Design review of a minibinder against thioredoxin domain-containing protein 12

The target is thioredoxin domain-containing protein 12 from Panpulmonata, or possibly one domain of it.

Target sequence: MRRLFVRLSQLGTVFGISLTTGTNDRGWGDRYDWHSLDEAFHKARTEDKPMMVVIHKMTCAACQAQKRWFSRSPRIFELSKNFVMVNLEVHEVPKNPDFSPDGHYVPRILFFTPGGRLMSQVKFHYNKEYQYTYPDEHDLARSMMLIIDKKV

Starting binder sequence: DEVEELMEEYIKLIEALIQKAKENPDINEDEQAKIAEEFDELWNELFQKMRELSKKKGGGDRKKLMKKLRIKKRYYLILLMKYFVREYE

Predicted complex (target, then binder):
Amino acid sequence: MRRLFVRLSQLGTVFGISLTTGTNDRGWGDRYDWHSLDEAFHKARTEDKPMMVVIHKMTCAACQAQKRWFSRSPRIFELSKNFVMVNLEVHEVPKNPDFSPDGHYVPRILFFTPGGRLMSQVKFHYNKEYQYTYPDEHDLARSMMLIIDKKV
Amino acid sequence: DEVEELMEEYIKLIEALIQKAKENPDINEDEQAKIAEEFDELWNELFQKMRELSKKKGGGDRKKLMKKLRIKKRYYLILLMKYFVREYE
């Protein structure tokens, strides 16, 4: 019974219920089209779009601070339409080193090419210690624009 | 000179918040969130007051001031984030 219910729920989600919203937004904003990591790699390749991966932990204060401006930013929302959007909790992060270029910490925002390669050069350059933690929407938008404008 | 006085007033408060975070490495997540929220409120308030003060100035001078504020906020955010980013494993 439980196995059939899970499969039926997943089919329903695929066909209609999630067309305007992705998977779980986890408070990062329900207007974003969130995808699971596996869906995102497929979609990025087929649509020739980069991926934007937000890595977080629910109880992390820095994550909560980032979530407040991220979820409310009209500019990040408009820019996000050019990306396949993913949010991962810490336990969902692959062991692959491409998901931890400068260490294991939260929050992080990583960008991947449509082919699934980490764009490690797209980062917040002003913090040598935590290079993938963006302090505000302006610095995040700058990185997103670099990718959109194909300047990286 | 009003700009400089206002800046000094708020930077003092912001530095006190960062010092509070530095001196209390064992505070719980709820207290860290309160510090982060207060930091944002101080900066928002400073931006609002500087915007009002800059209405006496030409458009170029106002734009330059607001850019200076954003750069300065970034610097203090980096200092604060050292204490709130969570390493794991």

All structures and binding outcomes here are computational predictions, and none comes from an assay.

Introduced into the binder, p.Arg86Glu gives a predicted affinity that is conserved relative to the reference, meaning the best design so far, here the starting one. In this loop position, both side chains rest against the target's Cys60, and both residues make a backbone-to-backbone hydrogen bond with its Val106. Glutamate adds a salt bridge to the target's Lys57 for no net gain, suggesting that the backbone matters more here than the charge. Arg86 stays.

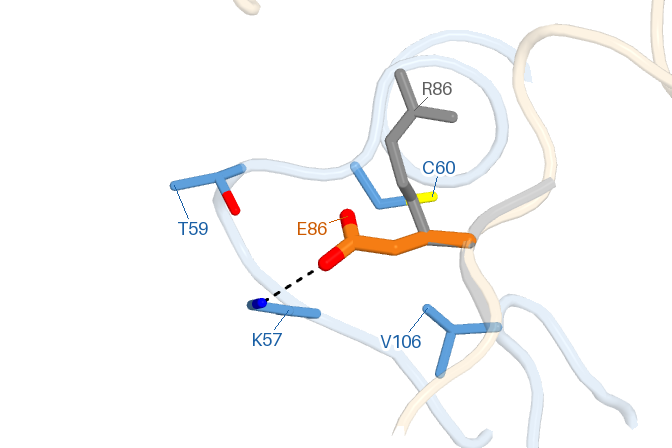
The p.Arg86Glu change beside the target's Lys57, Cys60 and Val106, with the old side chain in gray, the new one in orange and target residues in blue. Here and below, any dashes link polar atoms that lie close in one sampled model; the discussion ignores those that don't recur across predictions.

Under p.Glu89Gln, binding to the target is predicted to be unaffected. The binder's terminal glutamate only grazes the target's His104, and glutamine makes no lasting contact. With so little interaction at stake, the charge appears dispensable. The reference is unchanged.

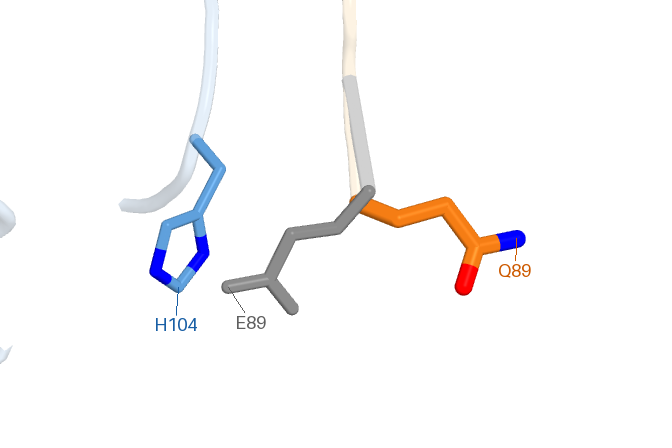
The p.Glu89Gln change near the target's His104.

If the binder undergoes p.Tyr88Val, its complex with the target is expected to form less readily. Tyr88, in the binder's C-terminal loop, lies against the target's Val90, His104, Tyr105 and Val106. It also hydrogen bonds to Arg108 and pairs its backbone with that of His104. Valine keeps the backbone bond and some packing but loses Val106 and Arg108, probably because it is short and has no polar tip. Tyrosine is retained.

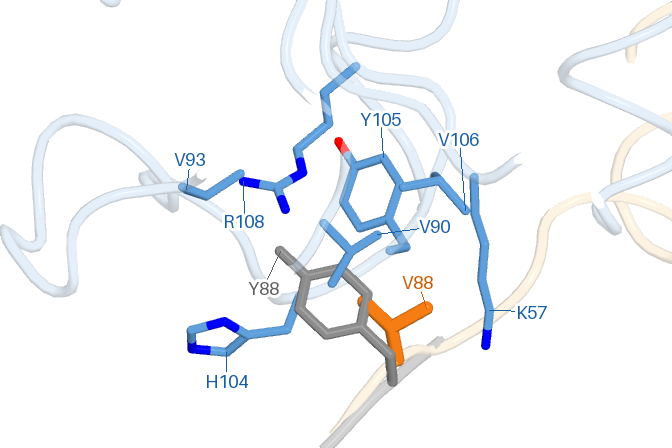
The p.Tyr88Val change among the target's Val90, His104, Tyr105, Val106 and Arg108.

Once p.Lys82Leu is made, the modelled binder grips the target more loosely than the reference does. Lys82, on the binder's third helix, just brushes the target's Glu129 and Tyr130, whereas leucine sits against both, so the contacts do not explain the loss. Possibly a positive charge suits the neighborhood of an acidic residue better than a hydrocarbon does. The change is dropped.

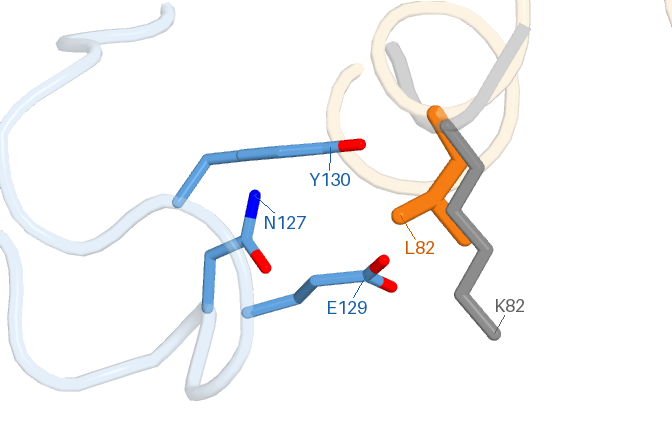
The p.Lys82Leu change beside the target's Glu129 and Tyr130.

The p.Tyr88Glu variant's affinity for the target is estimated to be far lower than that of the reference. Glutamate forms a salt bridge with the target's Arg108 and keeps Val90 and His104, but gives up Tyr105 and Val106. The binder's neighboring Glu87 also loses its hydrogen bond to the target's Tyr130. An ion pair seems a poor exchange for a large ring in this partly nonpolar site, and Tyr88 remains.

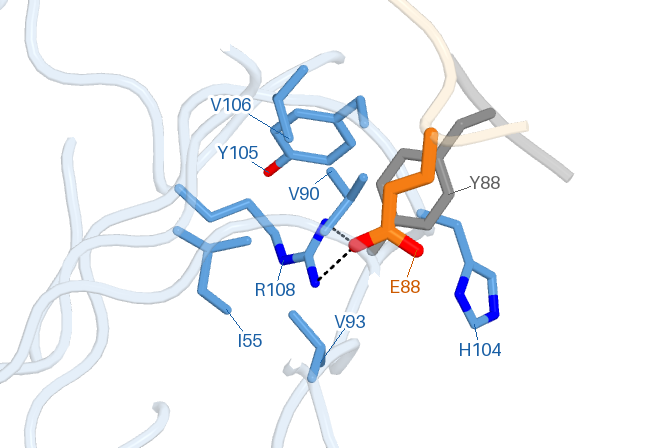
The p.Tyr88Glu change with the target's Val90, His104, Tyr105, Val106 and Arg108.

Introduced into the binder, p.Arg74Gln gives a computed affinity that is compromised. From the third helix, Arg74 lies along the target's Phe124 and Tyr126 and forms a salt bridge with Asp139, despite the like charge of the target's Arg142 nearby. Glutamine keeps the aromatic contacts but offers Asp139 only a neutral hydrogen bond. The salt bridge is apparently worth more than any relief from repulsion, and arginine stays.

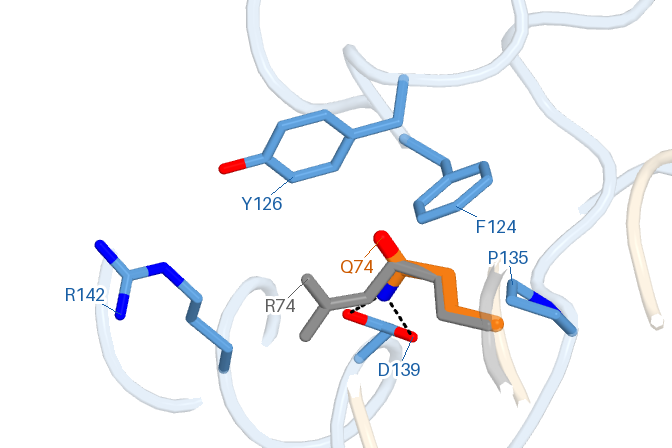
The p.Arg74Gln change with the target's Phe124, Tyr126, Asp139 and Arg142.

Under p.Val85Ser, predicted binding to the target is far worse. Val85, just past the end of the third helix, nestles against the target's Tyr105 and Tyr130. With serine the complex cannot be modelled reliably, so its contacts are unknown. A plausible reading is that the two rings need a nonpolar partner to hold the binder's loop in place. Valine is kept.

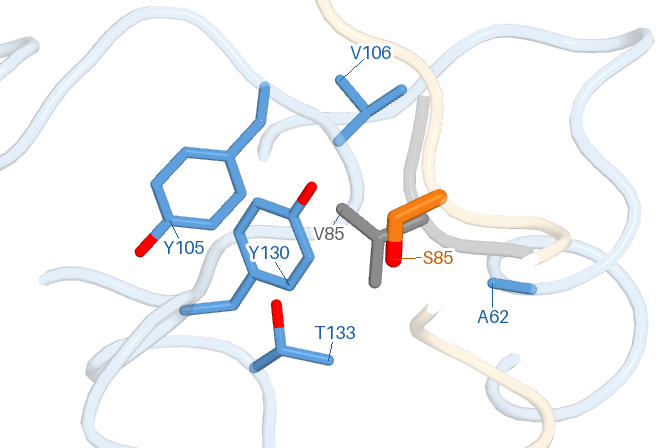
The p.Val85Ser change near the target's Tyr105 and Tyr130.

If the binder undergoes p.Phe84Thr, the complex is predicted to form far more readily. For all its bulk, Phe84 at the end of the third helix only skims the target's Cys60 and Ala62. Threonine settles against Ala61 and Ala62 and makes a backbone-to-backbone hydrogen bond with the latter. Elsewhere, the binder's Glu37 comes into contact with the target's Arg68. A compact side chain probably lets the two backbones approach each other. This variant becomes the reference.

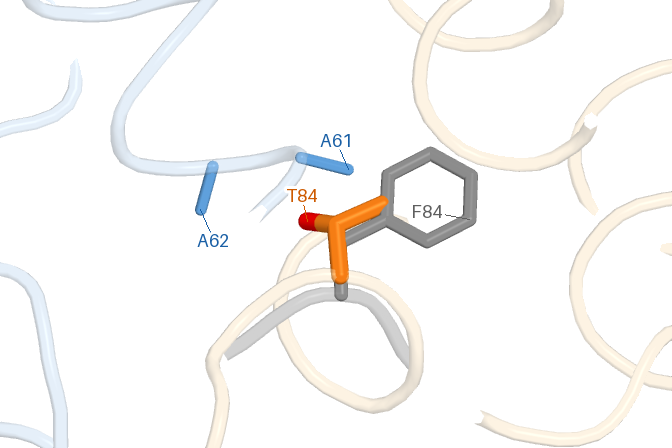
The p.Phe84Thr change beside the target's Ala61 and Ala62.

Once p.Tyr88His is made, the binder is expected to grip the target far more loosely than the new reference does. Histidine preserves the backbone bond to the target's His104 and the contact with Val106, but loses the packing against Val90, His104 and Tyr105 and the hydrogen bond to Arg108. Aromaticity alone seems insufficient. Taken with valine and glutamate, this suggests that the site needs tyrosine's combination of reach, nonpolar surface and hydroxyl. The change is discarded.

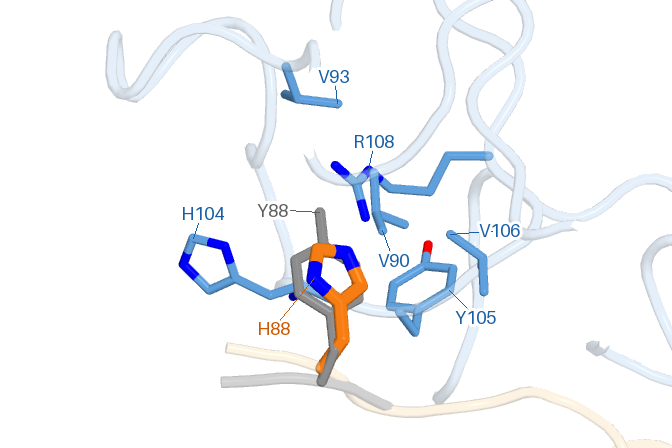
The p.Tyr88His change among the target's Val90, His104, Tyr105, Val106 and Arg108.

The p.Ala36Thr variant's affinity is estimated to be higher than that of the reference. Ala36, on the binder's second helix, hardly reaches the target's Ala65 and Arg68. Threonine fits against Ala61 and Ala65 and hydrogen bonds to Arg68 through both side chain and backbone. With a methyl for the alanines and a hydroxyl for the arginine, it appears well matched to this mixed surface. The change joins p.Phe84Thr in the reference.

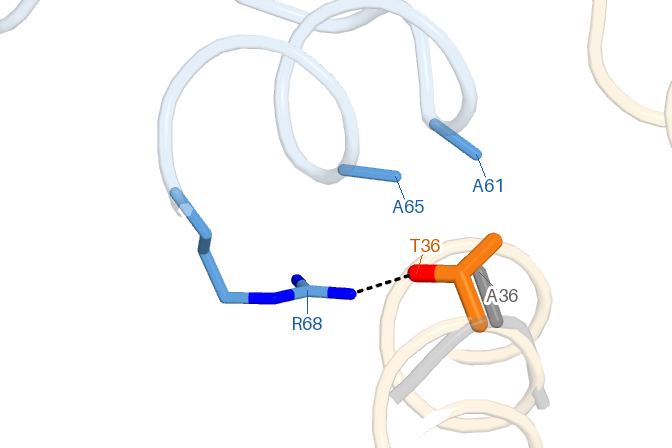
The p.Ala36Thr change with the target's Ala61, Ala65 and Arg68.

Introduced into the binder, p.Phe47Glu leaves the predicted affinity essentially intact. Neither residue at this second-helix position is in sustained contact with the target, which probably explains why so drastic a swap has little effect. The result says little about the binder's own stability, and Phe47 stays.

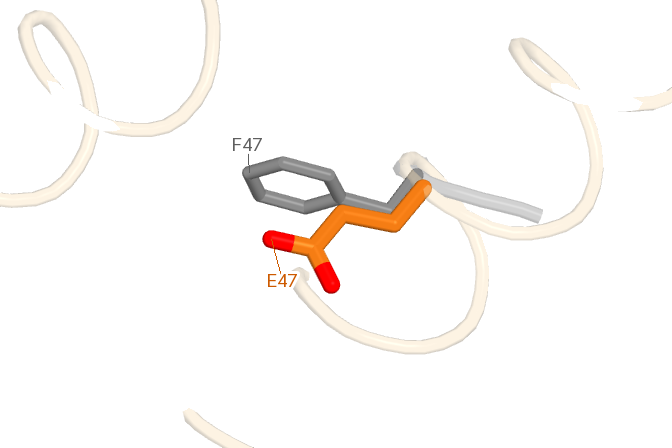
The p.Phe47Glu change, with no target residue close enough to be drawn.

Under p.Glu87His, modelled binding is about the same. The binder's loop residue Glu87 touches and hydrogen bonds to the target's Tyr130, but sits near the like-charged Glu129. Histidine keeps both interactions with Tyr130, removes the charge conflict and adds contact with Tyr105, while the binder's Ala33 loses touch with the target's Ala61. Either the repulsion is mild or the differences cancel. The change is not adopted.

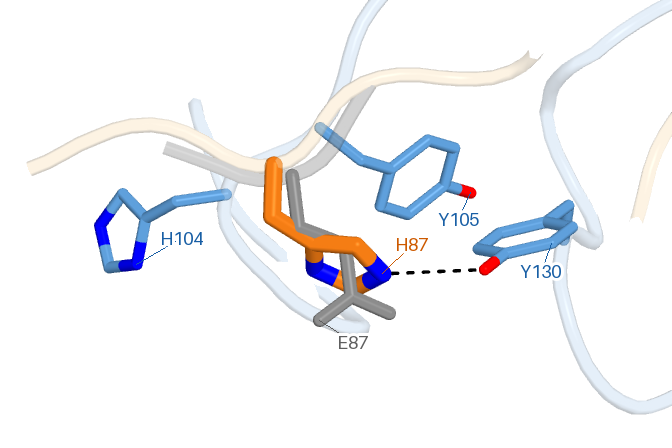
The p.Glu87His change beside the target's Tyr105 and Tyr130.

With p.Ala33Asn, the complex is expected to form as readily as before. Ala33, on the second helix, meets only the target's Ala61, while asparagine also reaches Gln64 and hydrogen bonds to Arg68. The binder's Glu37 gains a salt bridge to that arginine, but its Thr36 loses the backbone bond to it. The interactions around the target's Arg68 seem to be reshuffled with no net benefit, and alanine remains.

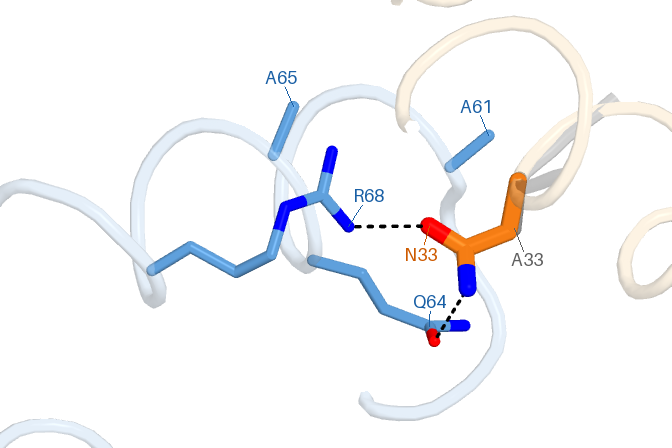
The p.Ala33Asn change with the target's Ala61, Gln64 and Arg68.

Once p.Leu77Ile is made, the binder is predicted to grip the target about as tightly as the reference does. Both isomers reach from the third helix to the target's Pro135, and the binder's Arg74 trades contact with the target's Tyr126 for Pro135. The proline seems to accept either shape of aliphatic partner. Leucine is kept.

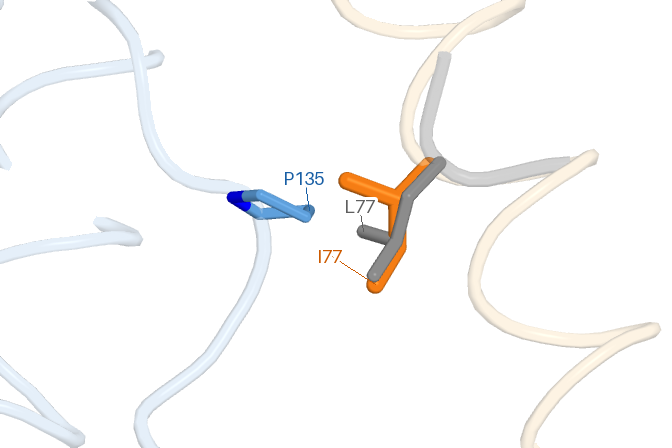
The p.Leu77Ile change against the target's Pro135.

The p.Thr84Ser variant's estimated affinity is lower than that of the reference. Serine makes only glancing contact with the target's Cys60 and Ala62, losing threonine's packing and its backbone bond to Ala62. The binder's Ala33 and Thr36 also lose their packing against the target's alanines. Since phenylalanine and serine both fall short, smallness alone cannot be the explanation, and threonine's methyl-bearing branch probably supplies the fit. Thr84 stays.

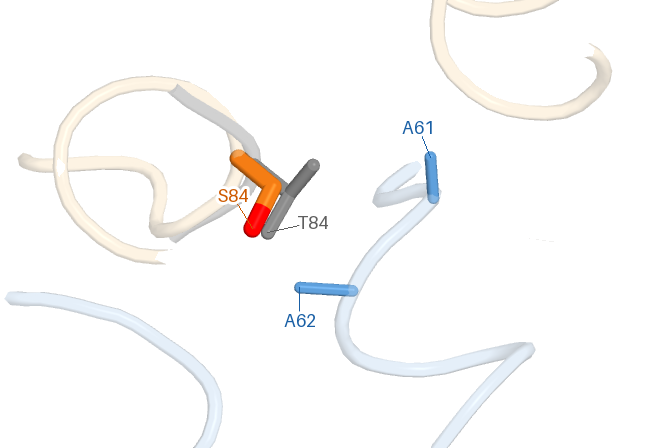
The p.Thr84Ser change beside the target's Ala61 and Ala62.

Introduced into the binder, p.Val85Ile gives a computed affinity that is conserved. Isoleucine keeps valine's contacts with the target's Tyr105 and Tyr130 and adds Thr133, which the binder's Met81 in turn gives up. Set beside the serine result, this suggests that the position needs a nonpolar side chain but gains nothing from one more carbon. The reference keeps valine.

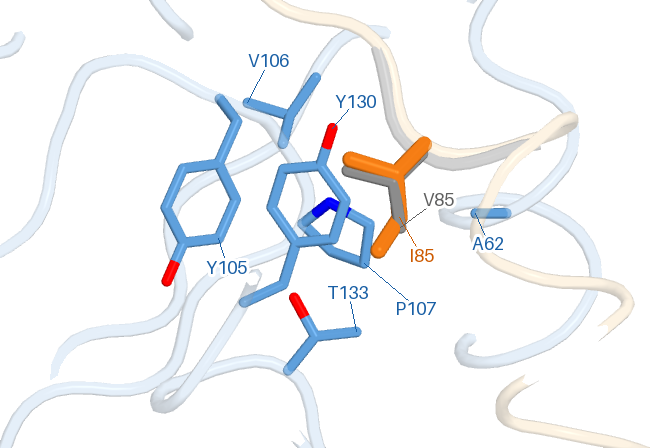
The p.Val85Ile change among the target's Tyr105, Tyr130 and Thr133.

Under p.Glu29Trp, binding is predicted to be largely unaffected. Glu29, on the second helix, touches the target's Thr59 and hydrogen bonds to the backbone of Ala61. Tryptophan loses that bond but lies against Met58 as well as Thr59, and the binder's Arg86 gains a hydrogen bond to the backbone of Thr59. These gains may simply offset the loss, and the change is not carried forward.

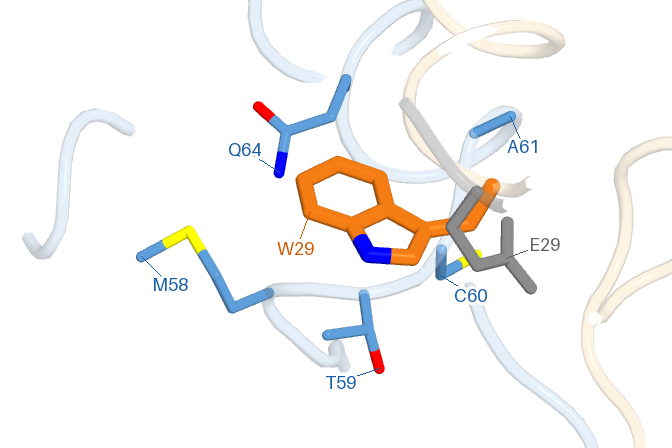
The p.Glu29Trp change near the target's Met58, Thr59 and Ala61.

The best design overall carries p.Ala36Thr and p.Phe84Thr. It is predicted to bind far better than the starting design, with a confidently modelled interface.

Final binder sequence: DEVEELMEEYIKLIEALIQKAKENPDINEDEQAKITEEFDELWNELFQKMRELSKKKGGGDRKKLMKKLRIKKRYYLILLMKYTVREYE

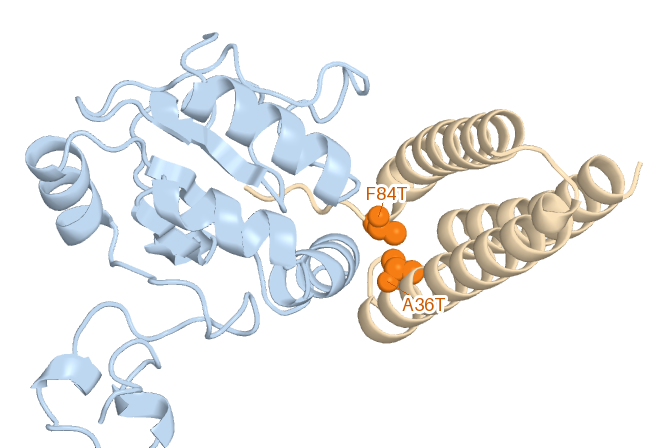
The whole final complex, with the target in pale blue, the binder in pale orange and the side chains that differ from the start as orange spheres.

On the target helix bearing Ala61, Ala62, Ala65 and Arg68, the predictions favor compact, branched side chains that can pack closely. Threonine serves at binder positions 36 and 84, where alanine at the former and phenylalanine or serine at the latter do less well. In the binder's C-terminal loop, they favor valine or isoleucine at 85 against the target's Tyr105 and Tyr130, and tyrosine at 88 spanning the target's Val90, His104 to Val106, and Arg108. The backbone bonds from binder residues 86 and 88 to the target's Val106 and His104 look worth preserving. Along the third helix, they favor arginine at 74 for the target's Asp139 and accept leucine or isoleucine at 77 over its Pro135.

The predictions argue against serine at binder position 85, smaller or acidic replacements for Tyr88, removing the charge at 74, and leucine in place of Lys82. Binder positions 29, 33, 47, 86, 87 and 89 each tolerate the one change tried, and an added contact or salt bridge does not by itself raise predicted affinity.